Q: The target is a DNA-binding response regulator from Actinomycetes, possibly a single domain of it.

Target sequence: MSEQPLRLLIAEDVELVAEAFEALLSTEPAFLVVARVGRGDQVLPAVERYRPDVALLDVDMPGATGIEAARLVTAGYPDCKVILLTALPGSGHVHRALAAGASGYLVKATTGARLIDAIKAVAAGTIVIDPQLAADALRSGPNALSEREQQILRLVDQGYSTRAIAAELFLSHGTVRNYLSTVMTKLDARTRVEAVRAAHRRGWL

Starting minibinder sequence: SRVLEEAEHPTADGSGYWRSVISEIPEGRLLLVFEKPEAGREIFMTTLATLEDARAFRDYFLDFLRAQQ

Predicted starting complex, target first:
């Protein structure tokens, strides 16, 4: 029976939110917050240095996303469990979170009691998905877009022309058109604007 | 809590099985759990609002587990 508290890392770029998480988690005697970082690219070095049992990662951070950081942590430090936190319910990224090796996927608006319980369960080896996100994933279904298809559609959403996308990704113009044709078929969309809207509605972007 | 549905699911590599359990909990919500019985531990849990959603997520998560093998 371990008498040591669970060691926690918090990765959150908004200082007030990070302080709120630390204050909440510090009320639990089973936990010890050992580090806070404000950028995704600081997560892996902090895990290496502080060796937390659980890392709480905001999905959206500068430097690297929380999903990207989760992939690196779980590959390099499998004893460190990762919980991803999102402000955007309905995003439909459950599959991406699980594929990155995350053991938890929760909304930031979750209750303090639920967060504490989720950390304990994750530390014990259980995968926990917030009910709200689980329900939203069912309505959206699995993301049918490949990684490349997602990249291309994100550039469309940013206003890139087909030519600019080809240059950005080092692809031919015809290859990009083929990817866009496939994406539009998968989304049952007649226009690029429709495809972007449909992908956002499904949480595929 | 009251068990509404449970099932055993063979692992893709045939090394064992997972057990899924859908239970009614006091808040009028459904608890979905996956267990690995020989390890004596839960490997997944969430709650959902309806039995239909719990069944659908059970099927989704089973597909995920099989893809990991």
């Amino acid at each position: 029976m371990s008498e040591q508290p669970l060691r926690l890392l918090i990765a959150e770029d908004v200082e007030l939110v990070a302080e709120a998480f630390e204050a909440l988690l510090s009320t639990e005697p089973a936990f010890l917050v050992v580090a806070r970082v404000g950028r995704g690219d600081q997560v892996l070095p902090a895990v290496e240095r502080y060796r937390p049992d659980v890392a709480l990662l905001d999905v959206d951070m500068p430097g690297a996303t929380g999903i990207e950081a989760a992939r690196l942590v779980t590959a390099g430090y499998p004893d460190c469990k990762v919980i991803l936190l999102t402000a955007l319910p309905g995003s439909g990224h459950v599959h991406r979170a699980l594929a990155a090796g995350a053991s938890g996927y929760l909304v930031k608006a979750t209750t303090g009691a639920r967060l504490i319980d989720a950390i304990k369960a994750v530390a014990a080896g259980t995968i926990v998905i917030d009910p709200q996100l689980a329900a939203d994933a069912l309505r959206s279904g699995p993301n049918a877009l490949s990684e490349r298809e997602q990249q291309i559609l994100r550039l469309v959403d940013q206003g890139y022309s087909t030519r600019a996308i080809a240059a950005e990704l080092f692809l031919s113009h015809g290859t990009v058109r083929n990817y866009l044709s496939t994406v539009m078929t998968k989304l049952d969309a007649r226009t690029r604007v429709e495809a972007v809207r449909a992908a956002h509605r499904r949480g595929w972007l | 809590s009251r068990v509404l549905e449970e099932a055993e699911h063979p692992t893709a590599d045939g090394s064992g099985y997972w057990r899924s359990v859908i239970s009614e909990i006091p808040e009028g919500r459904l608890l979905l759990v996956f267990e690995k019985p020989e390890a004596g531990r839960e490997i997944f849990m969430t709650t959902l609002a309806t039995l239909e959603d719990a069944r659908a997520f059970r099927d989704y998560f089973l597909d995920f587990l099989r893809a990991q093998q």

A: However plausible, the structures and binding effects described here are computed, not measured.

Q: The first mutant has arginine in place of Leu48 and tyrosine in place of Phe57. What happens?

A: In the starting binder, our reference, Leu48 grazes the target's Ala134, Ala135 and Leu138, while Phe57 rests against Ala134 and Leu138. The pair is predicted to be harmful. No reliable complex emerges, perhaps because a charge and a hydroxyl suit this nonpolar patch poorly.

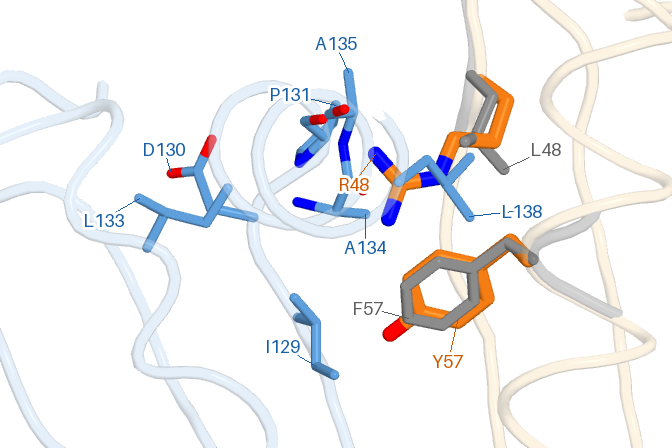
Arginine in place of Leu48 and tyrosine in place of Phe57, overlaid on the reference pose near target Ala134 and Leu138, with old side chains gray, new ones orange and target residues blue. The close-ups each come from a single predicted structure, whose polar contacts are dashed; the text goes by what most predictions agree on, which may be fewer bonds.

Q: What about isoleucine in place of Ala56 and arginine in place of Phe64?

A: Both sit on the binder's helix, where Ala56 touches target Leu138 and Phe64 touches target Leu98. These replacements are predicted to be harmful. The binding arrangement becomes uncertain; crowding at one leucine or charge beside the other could be responsible.

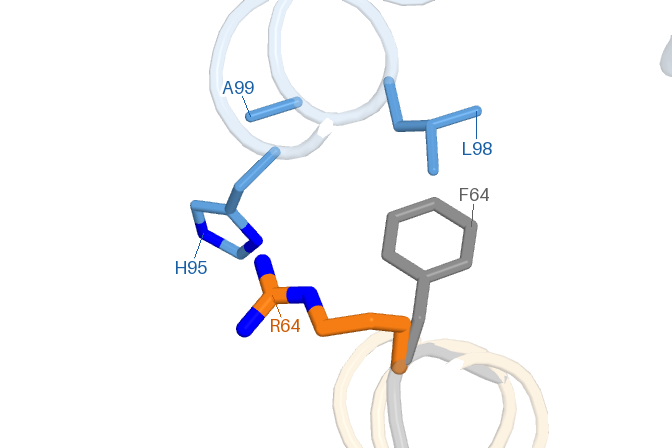
Arginine in place of Phe64, overlaid on the reference pose near target His95, Leu98 and Ala99.

Q: And serine in place of Tyr60?

A: This helix residue leans on target Leu98. Its replacement is predicted to be harmful. The binder has no dependable placement, probably because serine is too short to cover the surface that the ring covers.

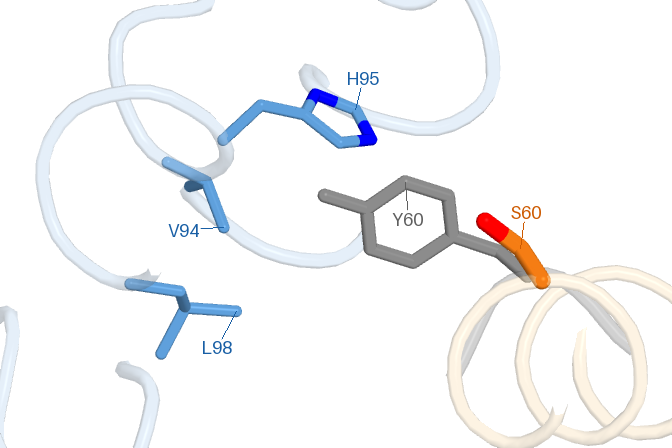
Serine in place of Tyr60, with target Val94, His95 and Leu98.

Q: How about isoleucine in place of both Thr46 and Phe61?

A: Thr46, on the binder's fourth strand, hydrogen-bonds to the backbone of target Ile129, and Phe61 on the helix meets target Leu98. The mutant is predicted to be harmful. Its contacts cannot be trusted, and the loss of either the hydroxyl or the ring might be to blame.

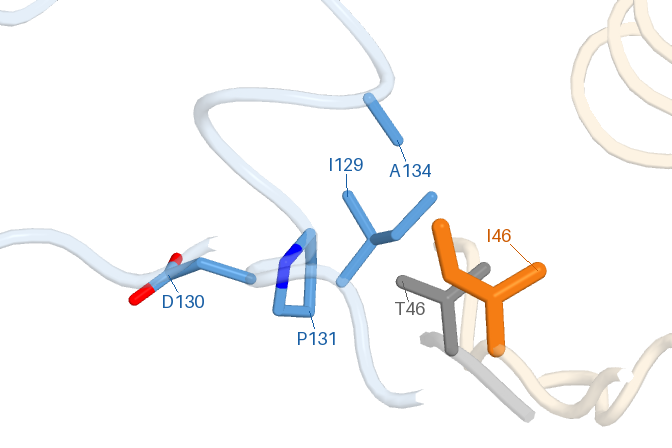
Isoleucine in place of Thr46, with target Ile129, Pro131 and Ala134.

Q: Suppose we put leucine in place of Phe44, valine in place of Thr47 and glutamate in place of Phe57?

A: On the target, Phe44 contacts Ile127 and Ile129, Thr47 brushes Pro131, and Phe57 covers Ala134 and Leu138. Together the changes are predicted to be harmful. No clear pose results. Burying glutamate's charge is a plausible cost, though its effect is not isolated.

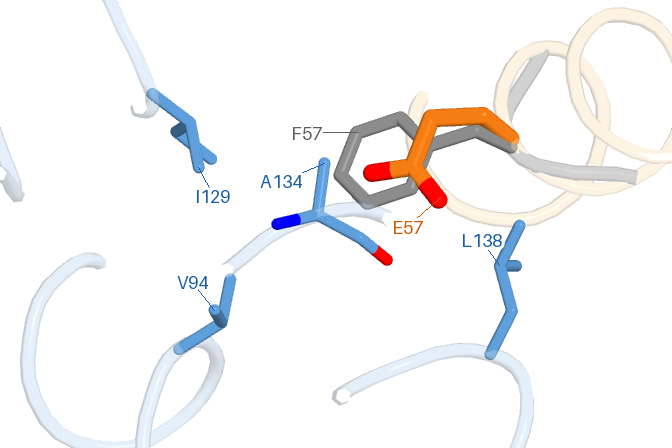
Glutamate in place of Phe57, overlaid on the reference pose near target Ile129, Ala134 and Leu138.

Q: What does valine in place of Arg29 do?

A: Arg29, on the binder's third strand, only skims target Pro131. Valine is predicted to be helpful, and this mutant becomes the reference. Val29 makes no lasting target contact, but binder Met45 gains a backbone hydrogen bond with target Ile129 and contact with Val128. Binder Glu42 settles against target Thr126, while Phe61 leaves target Leu98. Valine favors strands, so it may act indirectly by steadying the binder's sheet.

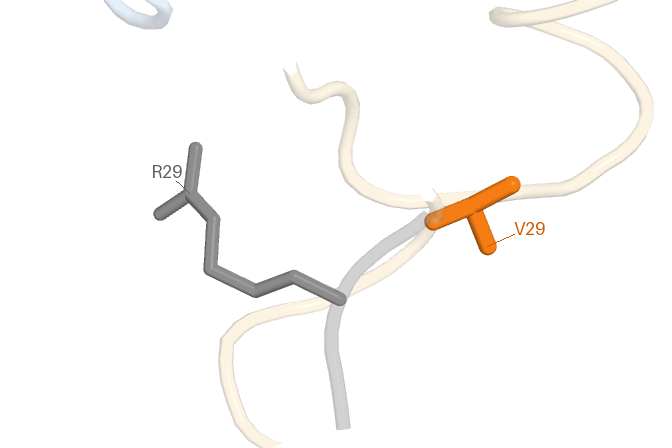
Valine in place of Arg29, with the old binder overlaid on the new pose.

Q: Next, tryptophan in place of Asp53 and isoleucine in place of Phe57?

A: Both original helix residues lie against target Leu138, and Phe57 also reaches Ala134. The combination is predicted to be very harmful. It yields no convincing complex, suggesting that nonpolar character is not enough here and shape matters too.

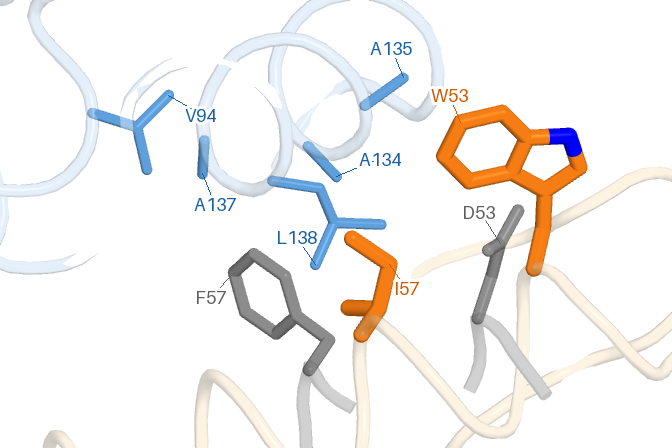
Tryptophan in place of Asp53 and isoleucine in place of Phe57, with target Ala134, Ala137 and Leu138.

Q: And serine in place of Glu42?

A: This binder loop residue rests on target Thr126 and makes a backbone hydrogen bond to it. Serine is predicted to be harmful. The bond survives and binder Arg41 gains contact with target Ala124, but the packing against Thr126 disappears. That loss may matter when the new residue also leaves the loop flexible.

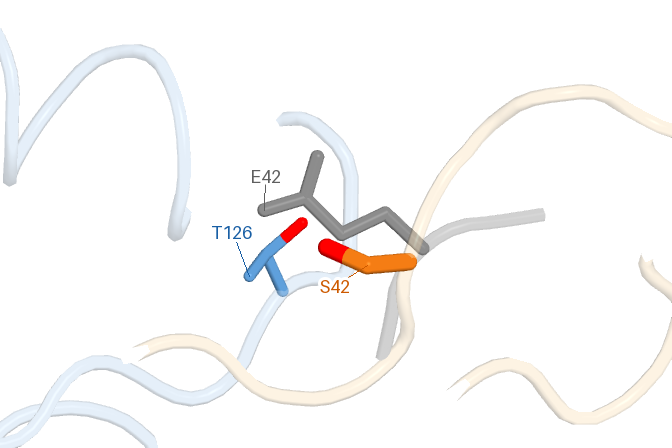
Serine in place of Glu42, beside target Thr126.

Q: What if serine in place of Glu42 comes with tyrosine in place of Leu48?

A: In the reference, Glu42 meets target Thr126, and Leu48 nestles against target Ala134 and Leu138. This pairing is predicted to be severely harmful. The pose is unresolved. Since serine alone costs less, tyrosine probably adds damage, perhaps through its bulk.

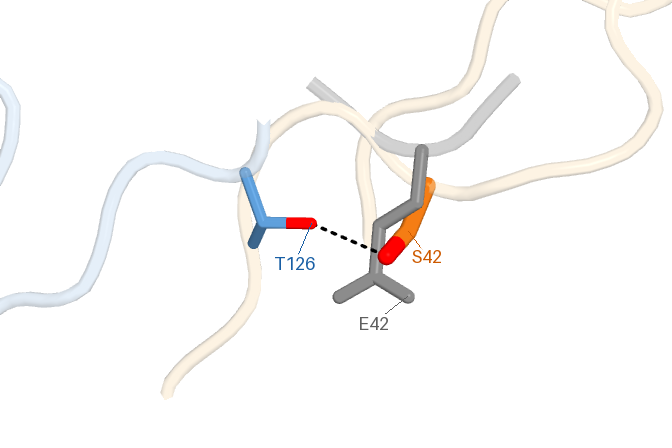
Serine in place of Glu42, one of this mutant's replacements, beside target Thr126.

Q: How does tryptophan in place of Asp53 fare alone?

A: Asp53 touches target Leu138. Even alone, the replacement is predicted to be very harmful. No reliable arrangement appears, possibly because the large ring has no room beside the target's helix.

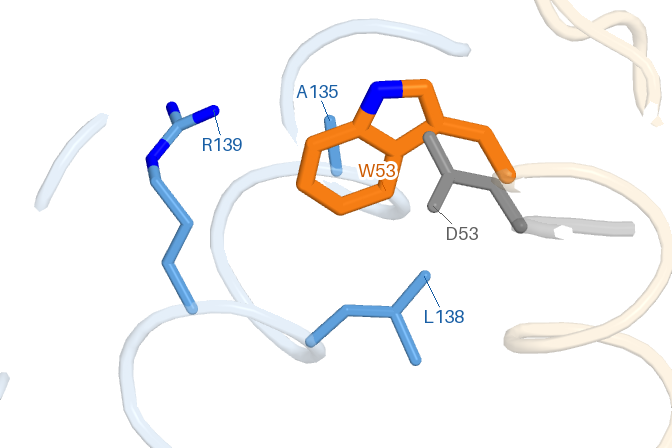
Tryptophan in place of Asp53, with target Ala135, Leu138 and Arg139.

Q: What about arginine in place of Met45 and tryptophan in place of Phe64?

A: Met45 pairs its backbone with target Ile127 and Ile129 and touches Val128, while Phe64 lies on target Leu98 and Ala99. The changes are predicted to be helpful, and both join the reference. Arg45 preserves methionine's contacts, Trp64 spans target Leu98 and Ile127, and binder Phe57 gains target Ile129. The broader ring may bridge the target's helix and strand while arginine's long stem stands in for methionine, but neither can be credited separately.

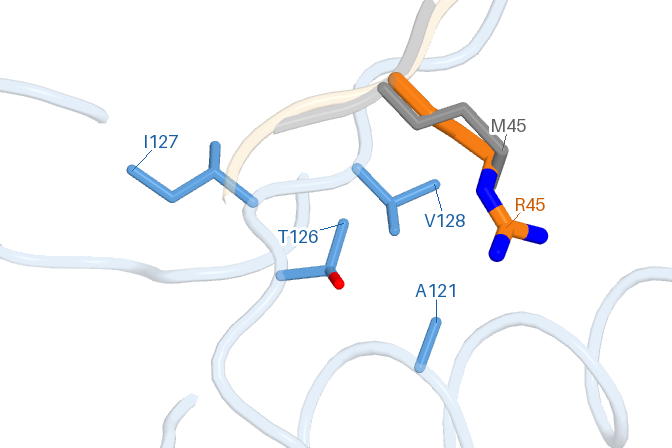
Arginine in place of Met45, with target Ala121, Ile127 and Val128.

Q: And isoleucine in place of Glu6, proline in place of Glu42 and leucine in place of Phe44?

A: Glu6, on the binder's first strand, has no persistent target contact. Glu42 meets target Thr126, and Phe44 covers target Ile127 and Ile129. This set is predicted to be helpful and is carried into the reference. Ile6 stays out of the interface, Pro42 retains only the backbone bond, and Leu44 touches both isoleucines. Binder Arg41 now lies against target Ala124 and hydrogen-bonds to its backbone, and Tyr60 reaches target Pro142. Proline may stiffen the loop and isoleucine may support the sheet, though their contributions are inseparable.

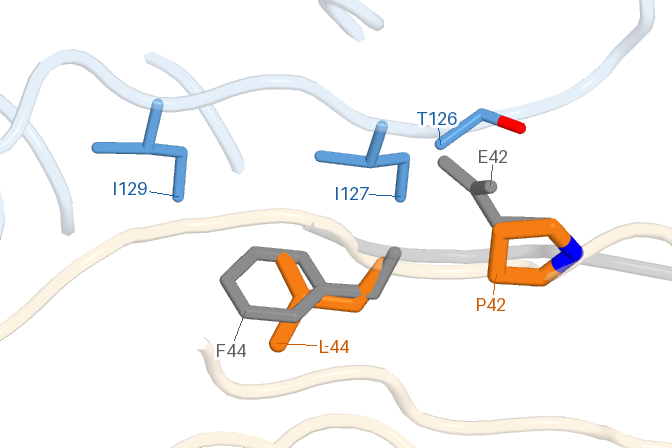
Proline in place of Glu42 and leucine in place of Phe44, with target Thr126, Ile127 and Ile129.

Q: What follows from glutamine in place of Arg41, valine in place of Ala56 and phenylalanine in place of Tyr60?

A: On the target, Arg41 holds Ala124, Ala56 touches Leu138, and Tyr60 contacts Val94, His95, Leu98 and Pro142, hydrogen-bonding to His95. The mutant is predicted to be strongly harmful. Gln41 touches Ala124 without the bond, Val56 still meets Leu138, and Phe60 keeps only Val94 and Leu98. Binder Trp64 picks up target Ile127, but Arg45 loses its backbone bond to target Ile129. The missing hydrogen bonds are a likely cause.

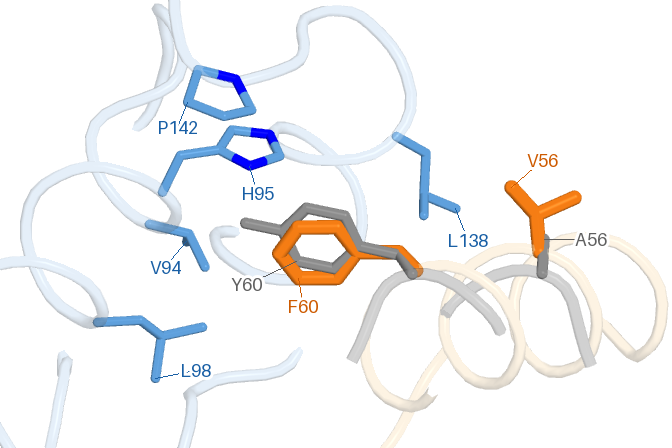
Valine in place of Ala56 and phenylalanine in place of Tyr60, with target His95, Leu98 and Leu138.

Q: How about methionine in place of Arg41, glutamate in place of Pro42 and methionine in place of Phe61?

A: Arg41 and Pro42 hydrogen-bond to target Ala124 and Thr126 respectively, and Phe61 touches target Ile127. These replacements are predicted to be very harmful. Met41 disengages, Glu42 keeps the bond and adds packing at Thr126, and Met61 shifts to target Leu98. Binder Tyr60 gains target Ala137 and Trp64 gains target Ile127. However, Leu44 loses target Ile129, Thr47 loses target Pro131, and Arg45 loses a salt bridge it makes with target Asp117 in the reference. The binder's strand seems to sit less securely.

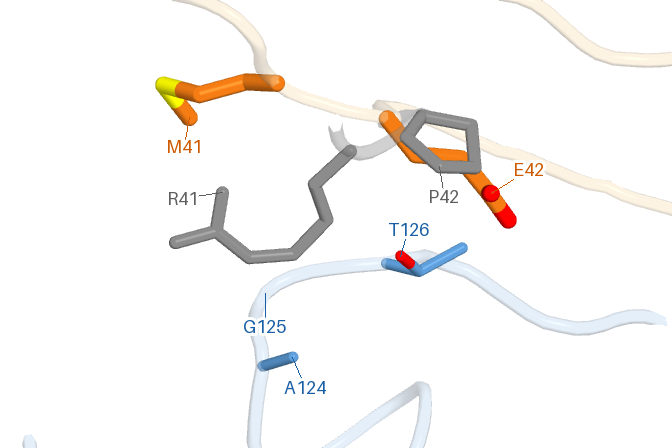
Methionine in place of Arg41 and glutamate in place of Pro42, with target Ala124, Gly125 and Thr126.

Q: And glycine in place of Leu48?

A: Leu48 rests against target Ala134. Removing its side chain is predicted to be highly harmful. Gly48 merely brushes target Pro131, binder Asp53 loses target Leu138, and Tyr60 trades target Pro142 for Leu138. Glycine probably leaves a gap and loosens the strand.

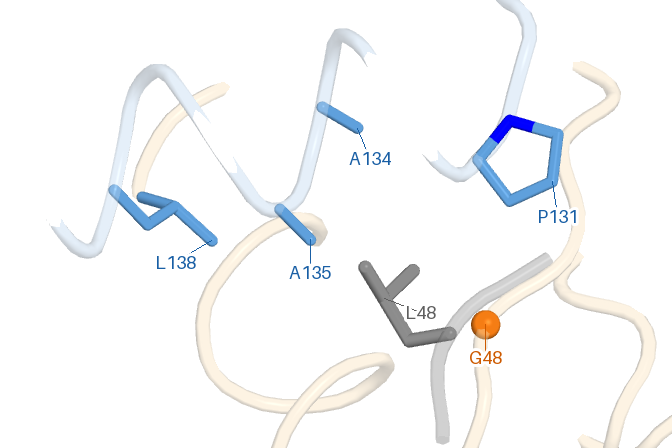
Glycine in place of Leu48, with target Pro131, Ala134 and Leu138.

Q: What does serine in place of Glu38 do?

A: Glu38 sits in a binder loop with no lasting target contact. The replacement is predicted to be harmful. Serine makes none either, so the contacts do not explain this result.

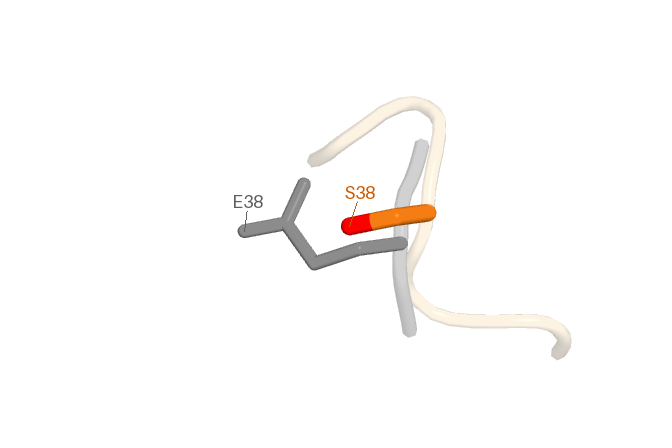
Serine in place of Glu38 in the binder.

Q: And serine in place of Phe57?

A: In the reference, this ring touches target Ile129, Ala134, Ala137 and Leu138. Serine here is predicted to be severely harmful. The binder cannot be placed with confidence, likely because a small polar residue leaves that hydrophobic patch unfilled.

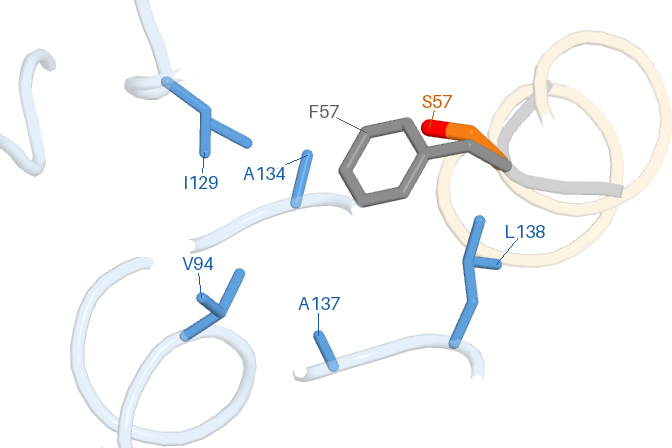
Serine in place of Phe57, with target Ile129, Ala134, Ala137 and Leu138.

Q: What about proline in place of Glu27, leucine in place of Ile43 and tyrosine in place of Phe57?

A: Glu27, in a binder loop, grazes target Arg114, Ile43 pairs backbones with target Ile127, and Phe57 fills that same patch. The combination is predicted to be very harmful. No trustworthy pose remains. Burying tyrosine's hydroxyl may be costly, but that replacement never appears alone, and the loop and strand changes could contribute.

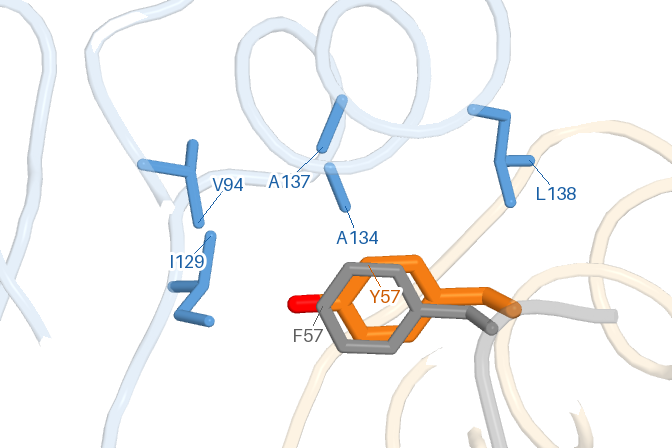
Tyrosine in place of Phe57, with target Val94, Ile129, Ala134 and Leu138.

Q: Which design is best overall?

A: It has isoleucine in place of Glu6, valine in place of Arg29, proline in place of Glu42, leucine in place of Phe44, arginine in place of Met45 and tryptophan in place of Phe64. Together these are predicted to be very helpful relative to the start, and the interface is modelled with confidence.

Final sequence: SRVLEIAEHPTADGSGYWRSVISEIPEGVLLLVFEKPEAGRPILRTTLATLEDARAFRDYFLDWLRAQQ

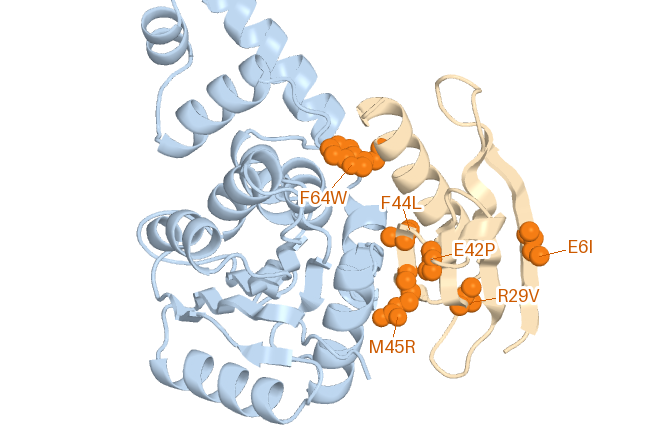
The whole final complex, with the target pale blue, the binder pale orange and side chains that differ from the start as orange spheres.

Q: What does this target want from a binder?

A: The predictions favor a strand that pairs with the target's Ile127 to Ile129 through the backbones of binder positions 43 and 45. Along it, they favor a hydrophobic residue at 44, hydrogen-bonding threonine at 46 and leucine at 48, with Arg45 able to reach target Asp117. In the preceding loop, Arg41 bonds to target Ala124, and proline is accommodated at 42. Valine at 29 appears to help from outside the interface.

On the binder's helix, they favor aromatic rings: Phe57 against the target's patch from Ile129 to Leu138, Tyr60 bonding to target His95, Phe61 against target Ile127 and Trp64 against target Leu98. They disfavor tryptophan at 53, glycine at 48 and serine at 38, 42, 57 or 60. With less certainty, since these changes come in combinations, they also argue against tyrosine at 48 or 57 and charged side chains at 48, 57 or 64.